# Nanobody mutations against a HicB-like antitoxin

The target was a bacterial HicB-like antitoxin of toxin-antitoxin system domain-containing protein.

Target sequence: MGKTRAYKVIFEPAEEGGYTVYVPSLPGCISEGDTYEEALANVKEAIKGWIEVSEQFGDEIPQSDVIVDVVEISLSDEQTA

Starting nanobody, numbered sequentially along the chain: QVQLQESGGGLEQAGDSLRLSCAASGLTLSNNAMGWFRQAPGKEREFVAYIARRTSLTYYTNSVKGRFTISRDNAKNTVYLQMNSLKPEDTAVYYCARFRKPGYVELEGGYDYWGQGTQVTVSS

Here is the predicted structure of the unmutated complex.
Amino acid sequence: MGKTRAYKVIFEPAEEGGYTVYVPSLPGCISEGDTYEEALANVKEAIKGWIEVSEQFGDEIPQSDVIVDVVEISLSDEQTA
Amino acid sequence: QVQLQESGGGLEQAGDSLRLSCAASGLTLSNNAMGWFRQAPGKEREFVAYIARRTSLTYYTNSVKGRFTISRDNAKNTVYLQMNSLKPEDTAVYYCARFRKPGYVELEGGYDYWGQGTQVTVSS
């Protein structure tokens, strides 16, 4: 059986370039990269490391991930039905 | 050449506050994630706090969460650790370090430059 798992990750662009990436469902699982691709590769390694440490201590990996949604609000008086 | 120099340590009483500083030369803190670690007598060095590069993303070990705050001042090229509600268990040499390798931020192997440390002693 394959061992592919999926985790939602958050990329935060840095002002001077590059990204900080963190995994909301895995506390302390954070990485960085100078490009999007580097940051993506680095966060994959960080996830593996997080899981390895968690398994070493017998901790359960979180059962649920976060939900990401988009909420639209009106801040000015636009038309209504 | 990269150098990190911690300062601000001292003798405090339980319940007091103390601010540590980590001045950097040879690197620009606005472009680097940083961490604080501490080593109590007879123990291994342990993670305390992390701050991401140029963002407000921070992370703390559970024993200091709510009491310690990591921050930085890019104009002064300095990272701070504000320590409130100090406990005798906080007694340690405190080190700042630059995070550079992909990995879990609590693991010291992900940090490549380390300061010399500053002693914090908290008496009861």
């Amino acid at each position: 059986m394959g061992k592919t798992r999926a985790y939602k990750v958050i990329f935060e662009p840095a002002e001077e370039g590059g990204y900080t990436v963190y995994v909301p469902s895995l506390p302390g699982c954070i990485s960085e990269g100078d490009t999007y691709e580097e940051a993506l590769a680095n966060v994959k390694e960080a996830i593996k490391g997080w899981i390895e440490v968690s398994e070493q201590f017998g901790d359960e990996i979180p059962q649920s991930d976060v939900i990401v949604d988009v909420v639209e609000i009106s801040l000015s008086d636009e038309q209504t039905a | 050449q990269v150098q990190l120099q911690e300062s601000g340590g001292g003798l405090e009483q339980a319940g007091d506050s103390l601010r540590l500083s980590c001045a950097a030369s040879g690197l620009t803190l606005s472009n680097n994630a940083m961490g604080w670690f501490r080593q109590a007598p007879g123990k291994e060095r342990e993670f305390v706090a992390y701050i991401a590069r140029r963002t407000s993303l921070t992370y703390y070990t559970n024993s200091v969460k709510g009491r310690f705050t990591i921050s930085r001042d890019n104009a002064k090229n300095t990272v701070y650790l504000q320590m409130n509600s100090l406990k005798p268990e906080d007694t340690a040499v405190y080190y700042c370090a630059r995070f550079r390798k992909p990995g879990y931020v609590e693991l010291e192997g992900g940090y490549d430059y380390w300061g010399q440390g500053t002693q914090v002693t908290v008496s009861s």

All structures and binding effects described here were predicted by a model, and none was measured experimentally.

Design 1. The starting nanobody, the first template, received R54->I and L57->N in CDR2. R54 had formed salt bridges with target E15 and E16, and L57 had rested against target Y22 and I30. Predicted affinity decreased. The model could not place this variant reliably, perhaps because it lacked both a charge pairing and a hydrophobic contact.

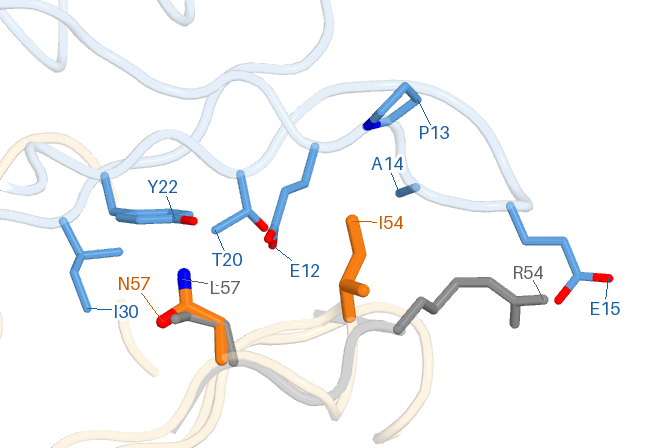
R54->I and L57->N near target E15, Y22 and I30, with old side chains in gray, new ones in orange and target residues in blue. Each close-up shows one of several predicted models, with close polar atoms joined by dashes; some don't hold up in repeat predictions, and the text doesn't count them.

Design 2. L57->F was made alone, replacing the leucine that lay on target Y22 and I30. Predicted affinity was essentially unchanged, and the template stayed. The ring kept those partners and reached target E12 and T20, while binder T55 met target A14. Binder Y59 lost contact with target P27, which may have offset the additions.

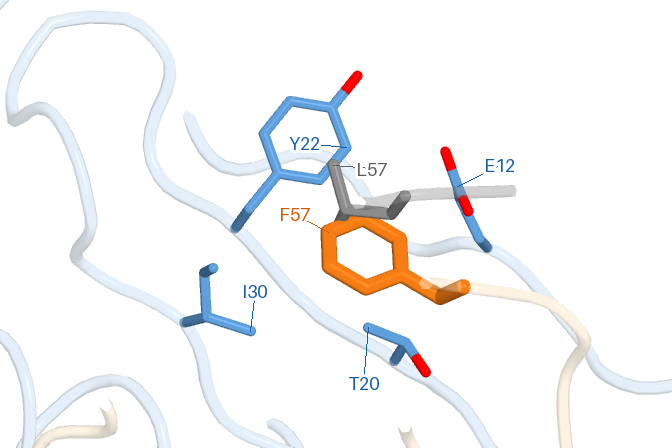
L57->F beside target E12, T20, Y22 and I30.

Design 3. L57->F was paired with L107->F in CDR3, where the leucine had only grazed V53 on a target helix. This design was more likely to bind, by the model, and became the template. F107 settled against target V53, binder F57 repeated its earlier contacts, and binder R54 gained a salt bridge to target D34. Since L57->F alone had been neutral, the benefit probably came from the larger hydrophobic side chain at 107, alone or together with F57.

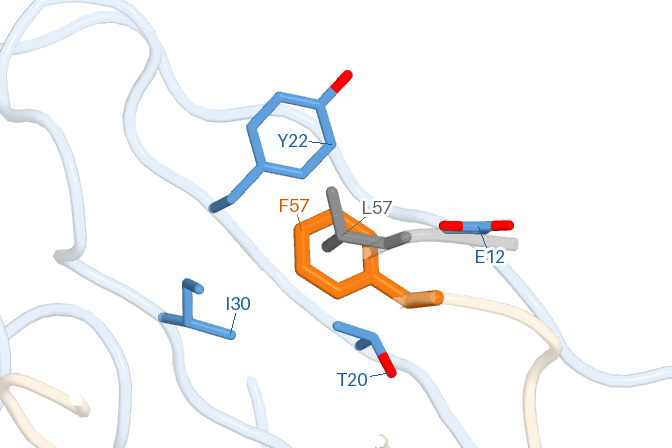
L57->F among target E12, T20, Y22 and I30.

Design 4. The mutations were T55->I, E106->S and F107->V. T55 had touched target E12 and A14 and hydrogen-bonded to T20, E106 had brushed target P27 and G28, and F107 had covered target V53. The result was a large predicted loss, with no dependable binding pose. Removing the hydroxyl at 55 or shrinking the side chain at 107 could have been responsible, but their effects could not be separated.

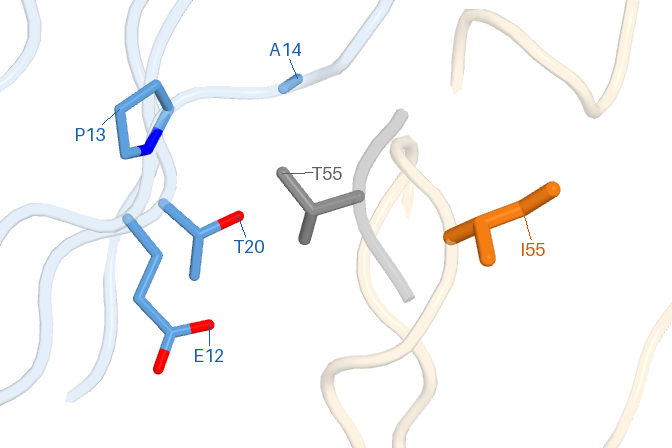
T55->I near target E12, P13, A14 and T20.

Design 5. A52->S, R54->G and E106->D were combined. A52 had lightly touched target T20 and E32, R54 had paired with target D34, and E106 had sat at the edge of target P27 and G28. The set was computed to be unfavorable, and its position on the target was uncertain. Loss of the arginine's positive charge beside an acidic surface was a plausible cause, though it was not tested alone.

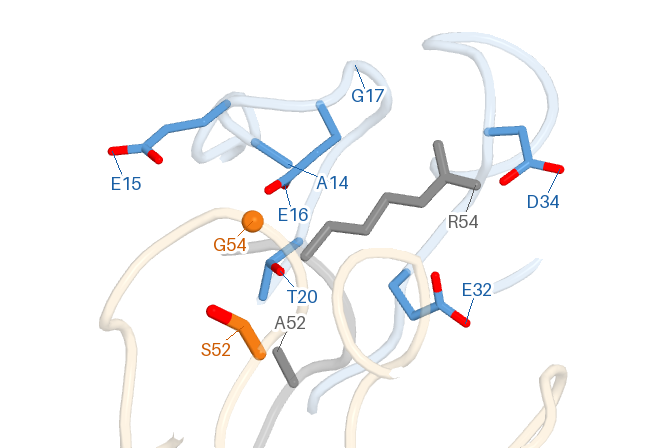
R54->G and A52->S near target E16, T20, E32 and D34.

Design 6. Y104->N replaced a CDR3 tyrosine that had leaned on target G28, W50 and V53. Predicted affinity increased, and the mutation joined the template. N104 retained G28 and W50 but no longer reached V53, and binder P102 moved from target N42 to A46. The smaller side chain may have let the loop sit more comfortably against the helix.

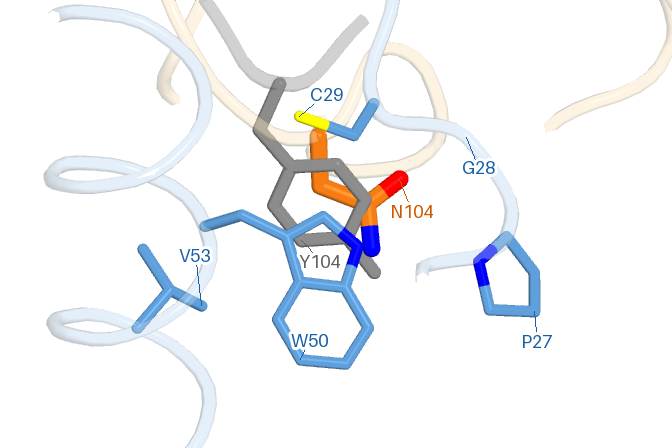
Y104->N beside target G28, W50 and V53.

Design 7. A52->W, F99->Y and G103->D were introduced together. A52 had rested on target E32, F99 had just reached target I30, and G103 had skimmed target residues G28 to I30, A46, G49 and W50. By the model, this variant was much less likely to bind, and no reliable complex emerged. Tryptophan and aspartate may have crowded places that had held very small residues.

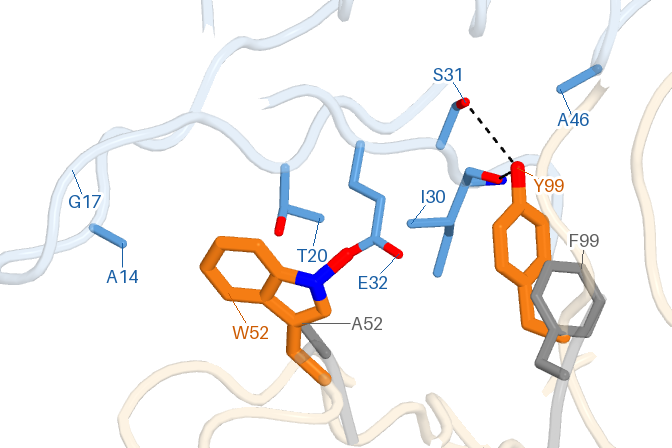
A52->W and F99->Y near target T20, I30, S31 and E32.

Design 8. CDR2 received Y50->Q and R54->Y. Y50 had lain against target I30, and R54 had held its salt bridge to target D34. The pair gave a predicted loss. Q50 found no lasting partner, whereas Y54 spread over target A14, G17, G18, Y19 and E32 and hydrogen-bonded to D34. That broader contact apparently did not make up for losing the charge, the aromatic cover on I30, or both.

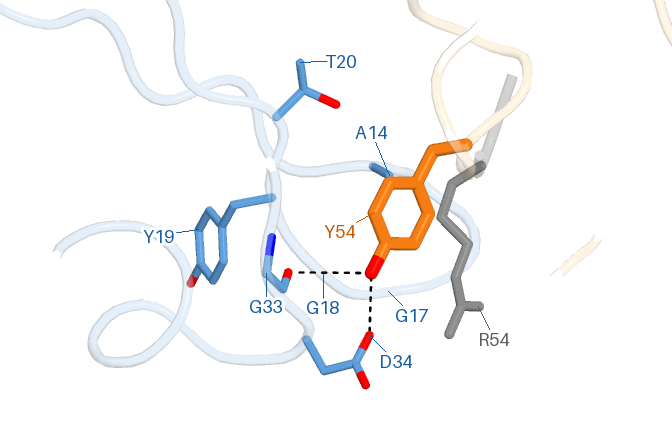
R54->Y among target A14, G17, G18, Y19 and D34.

Design 9. G103->Y put a ring in place of the CDR3 glycine that had loosely faced the target's G28 loop and the helix around G49. The mutation was computed to be unfavorable. Y103 did contact target G49 and V53, but its bulk may have hindered the loop's close approach, or the backbone may have needed glycine's flexibility.

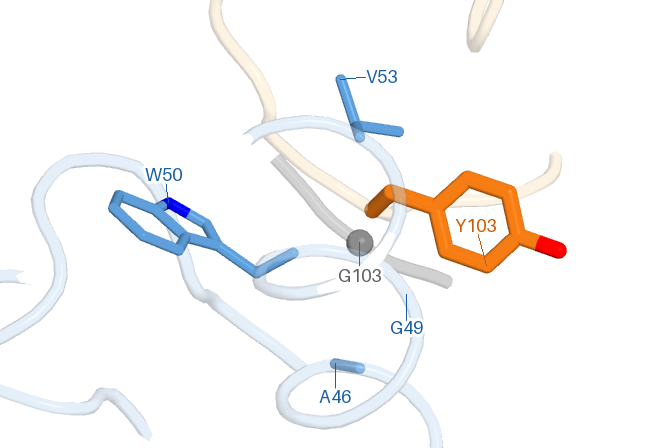
G103->Y facing target A46, G49, W50 and V53.

Design 10. N104->F replaced the asparagine lying against target G28 and W50. Predicted affinity fell. Like the original tyrosine, F104 also reached target V53, and binder P102 returned from target A46 to N42. Both aromatic residues thus produced the same arrangement and fared worse than asparagine, suggesting that a ring here held CDR3 in a less favorable position.

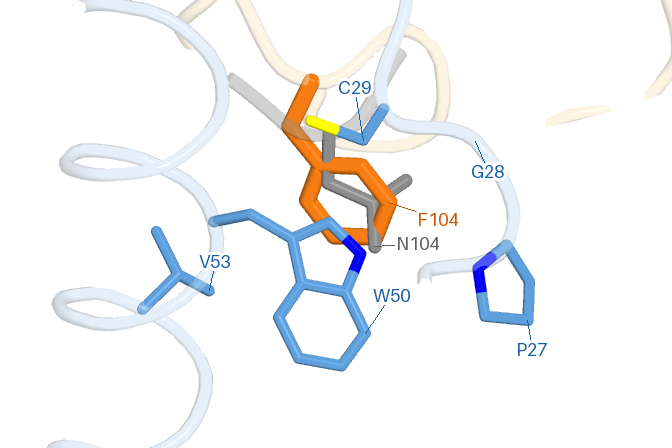
N104->F beside target G28, W50 and V53.

Design 11. P102->Y and V105->W were made in CDR3. P102 had contacted target E45 and A46, while V105 had nestled against target G28 and I30, with a hydrogen bond between its backbone and that of G28. Predicted affinity dropped sharply. The model found no convincing pose, possibly because one or both rings were too large for this close fit.

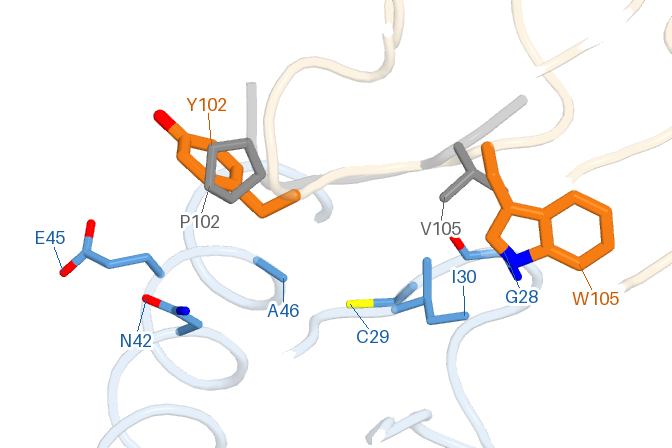
P102->Y and V105->W near target G28, I30, E45 and A46.

Design 12. R53->N in CDR2 accompanied V105->H in CDR3. R53 had formed salt bridges with target E32 and D34 and a backbone hydrogen bond to E32, and V105 had sat on target G28 and I30. Together they were computed to be strongly unfavorable, leaving the pose unresolved. Asparagine could not supply arginine's charge, and histidine was bulkier and more polar than valine, so either might have weakened an anchor.

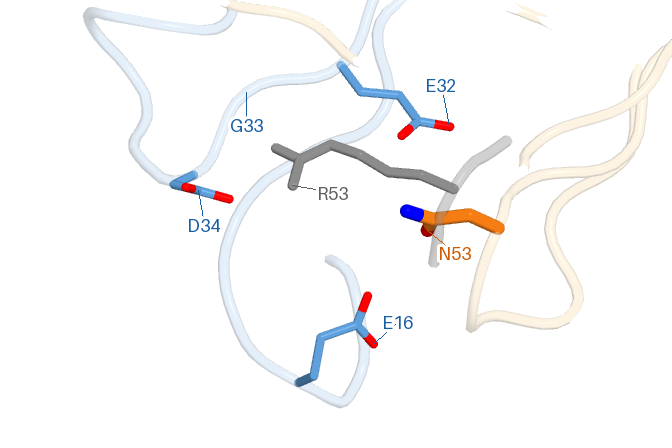
R53->N near target E16, E32, G33 and D34.

Design 13. T55->S removed a methyl group from a CDR2 residue that had no persistent target contact in the current template. The outcome was a predicted gain, and S55 was carried forward. Its backbone formed a hydrogen bond to target E16. Because that bond did not involve the side chain, serine may have helped by allowing the loop to adjust.

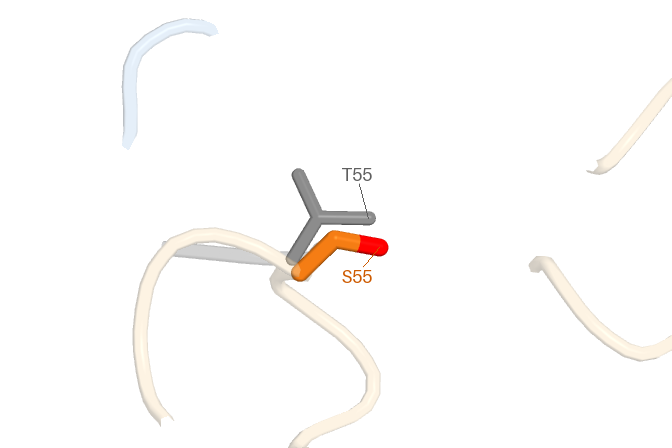
T55->S, with no target residue close enough to be drawn.

Design 14. CDR3 received P102->E, E108->D and G110->N. P102 had rested on target E45 and A46, and neither E108 nor G110 had engaged the target consistently. The model rated this design more likely to bind, and it became the template. E102 kept the helix contacts and added a hydrogen bond to target S31, while D108 and N110 still had no stable partners. That bond offered a possible explanation, but indirect effects of the other mutations could not be excluded.

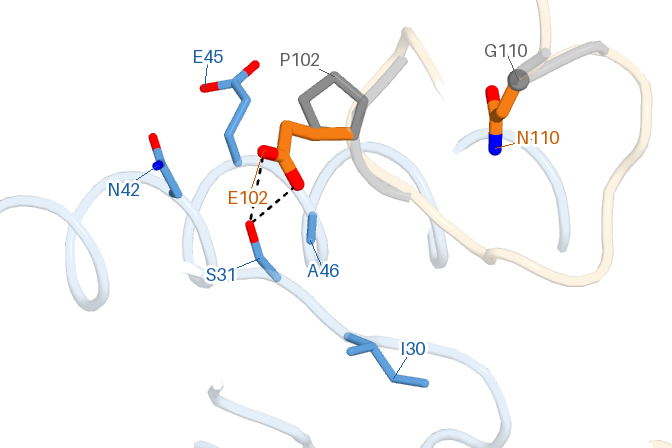
P102->E and G110->N, shown with target S31, N42, E45 and A46.

Design 15. R54->N was combined with N104->L. By now R54 lay along target A14, E16, G18 and Y19, hydrogen-bonded to the backbone of G17 and G33, and formed salt bridges with E32 and D34. N104 had touched target G28 and W50. A large predicted loss followed. The nanobody shifted: N54 reached only target E12 and A14, L104 traded target G28 for A46 and G49, and binder R53 lost its backbone bond to target E32. Losing the R54 network probably contributed, although the leucine may also have done so.

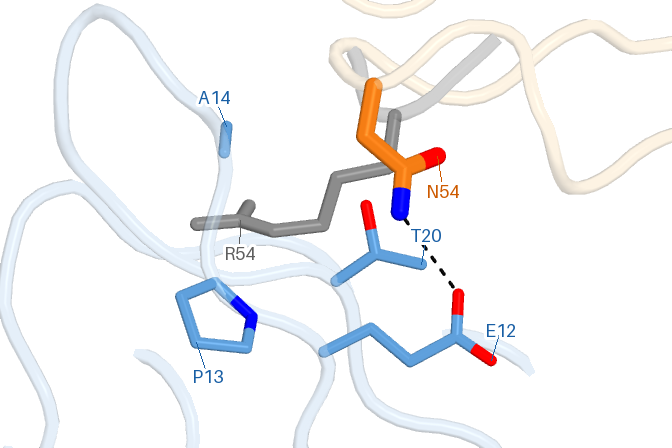
R54->N near target E12, A14 and T20, with the template superimposed on this design's pose.

Design 16. E102->N replaced the glutamate that had hydrogen-bonded to target S31 and lain against E45 and A46. Predicted affinity decreased greatly. N102 kept a bond to S31 and added one to the backbone of target N42, but left E45 and A46, and binder R54 lost its packing against target E16. Bonding to S31 was therefore not sufficient. Glutamate's longer reach may have mattered, though the contacts did not fully explain the size of the effect.

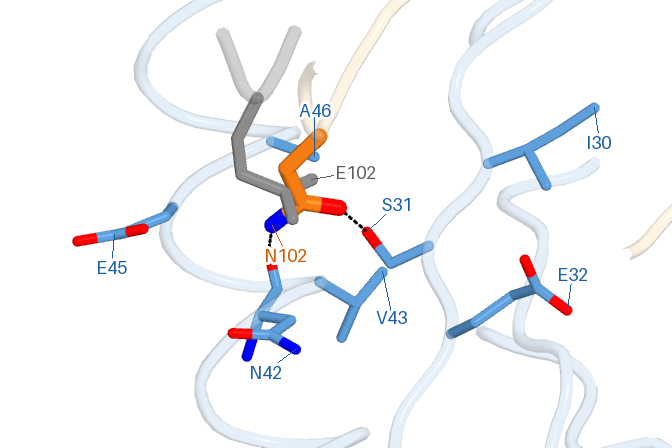
E102->N among target S31, N42, E45 and A46.

Design 14 was the best overall, carrying T55->S, L57->F, P102->E, Y104->N, L107->F, E108->D and G110->N. By the model, it was far more likely to bind than the starting nanobody, and its interface was predicted with confidence.

Final sequence: QVQLQESGGGLEQAGDSLRLSCAASGLTLSNNAMGWFRQAPGKEREFVAYIARRSSFTYYTNSVKGRFTISRDNAKNTVYLQMNSLKPEDTAVYYCARFRKEGNVEFDGNYDYWGQGTQVTVSS

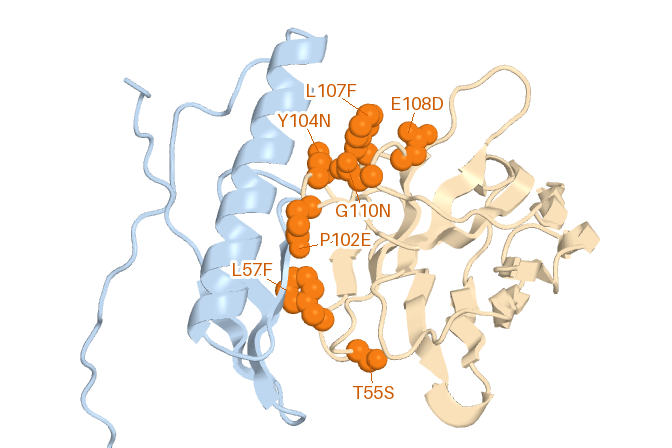
The final complex, with the target in pale blue, the binder in pale orange and side chains that differ from the start as orange spheres.

In CDR2, the predictions favored arginines at 53 and 54 facing the target's acidic E32 and D34. Every design that replaced either was computed to be unfavorable, though always alongside other mutations. Binder Y50, F57 and Y59 supplied aromatic cover around target I30, with leucine serving about as well at 57 in the starting design. Serine was preferred to threonine at 55.

In CDR3, the predictions favored glutamate over asparagine at 102, spanning target S31, E45 and A46, followed by glycine at 103 and asparagine at 104 against target G28 and W50. The compact V105 held the target's G28 and I30, and the larger F107 covered target V53 and F57. The clearest things to avoid were tyrosine at 103, aromatic rings at 104 and asparagine at 102. Combined mutations also argued, less firmly, against bulky residues at 52 and 105 and against removing CDR2's positive charges.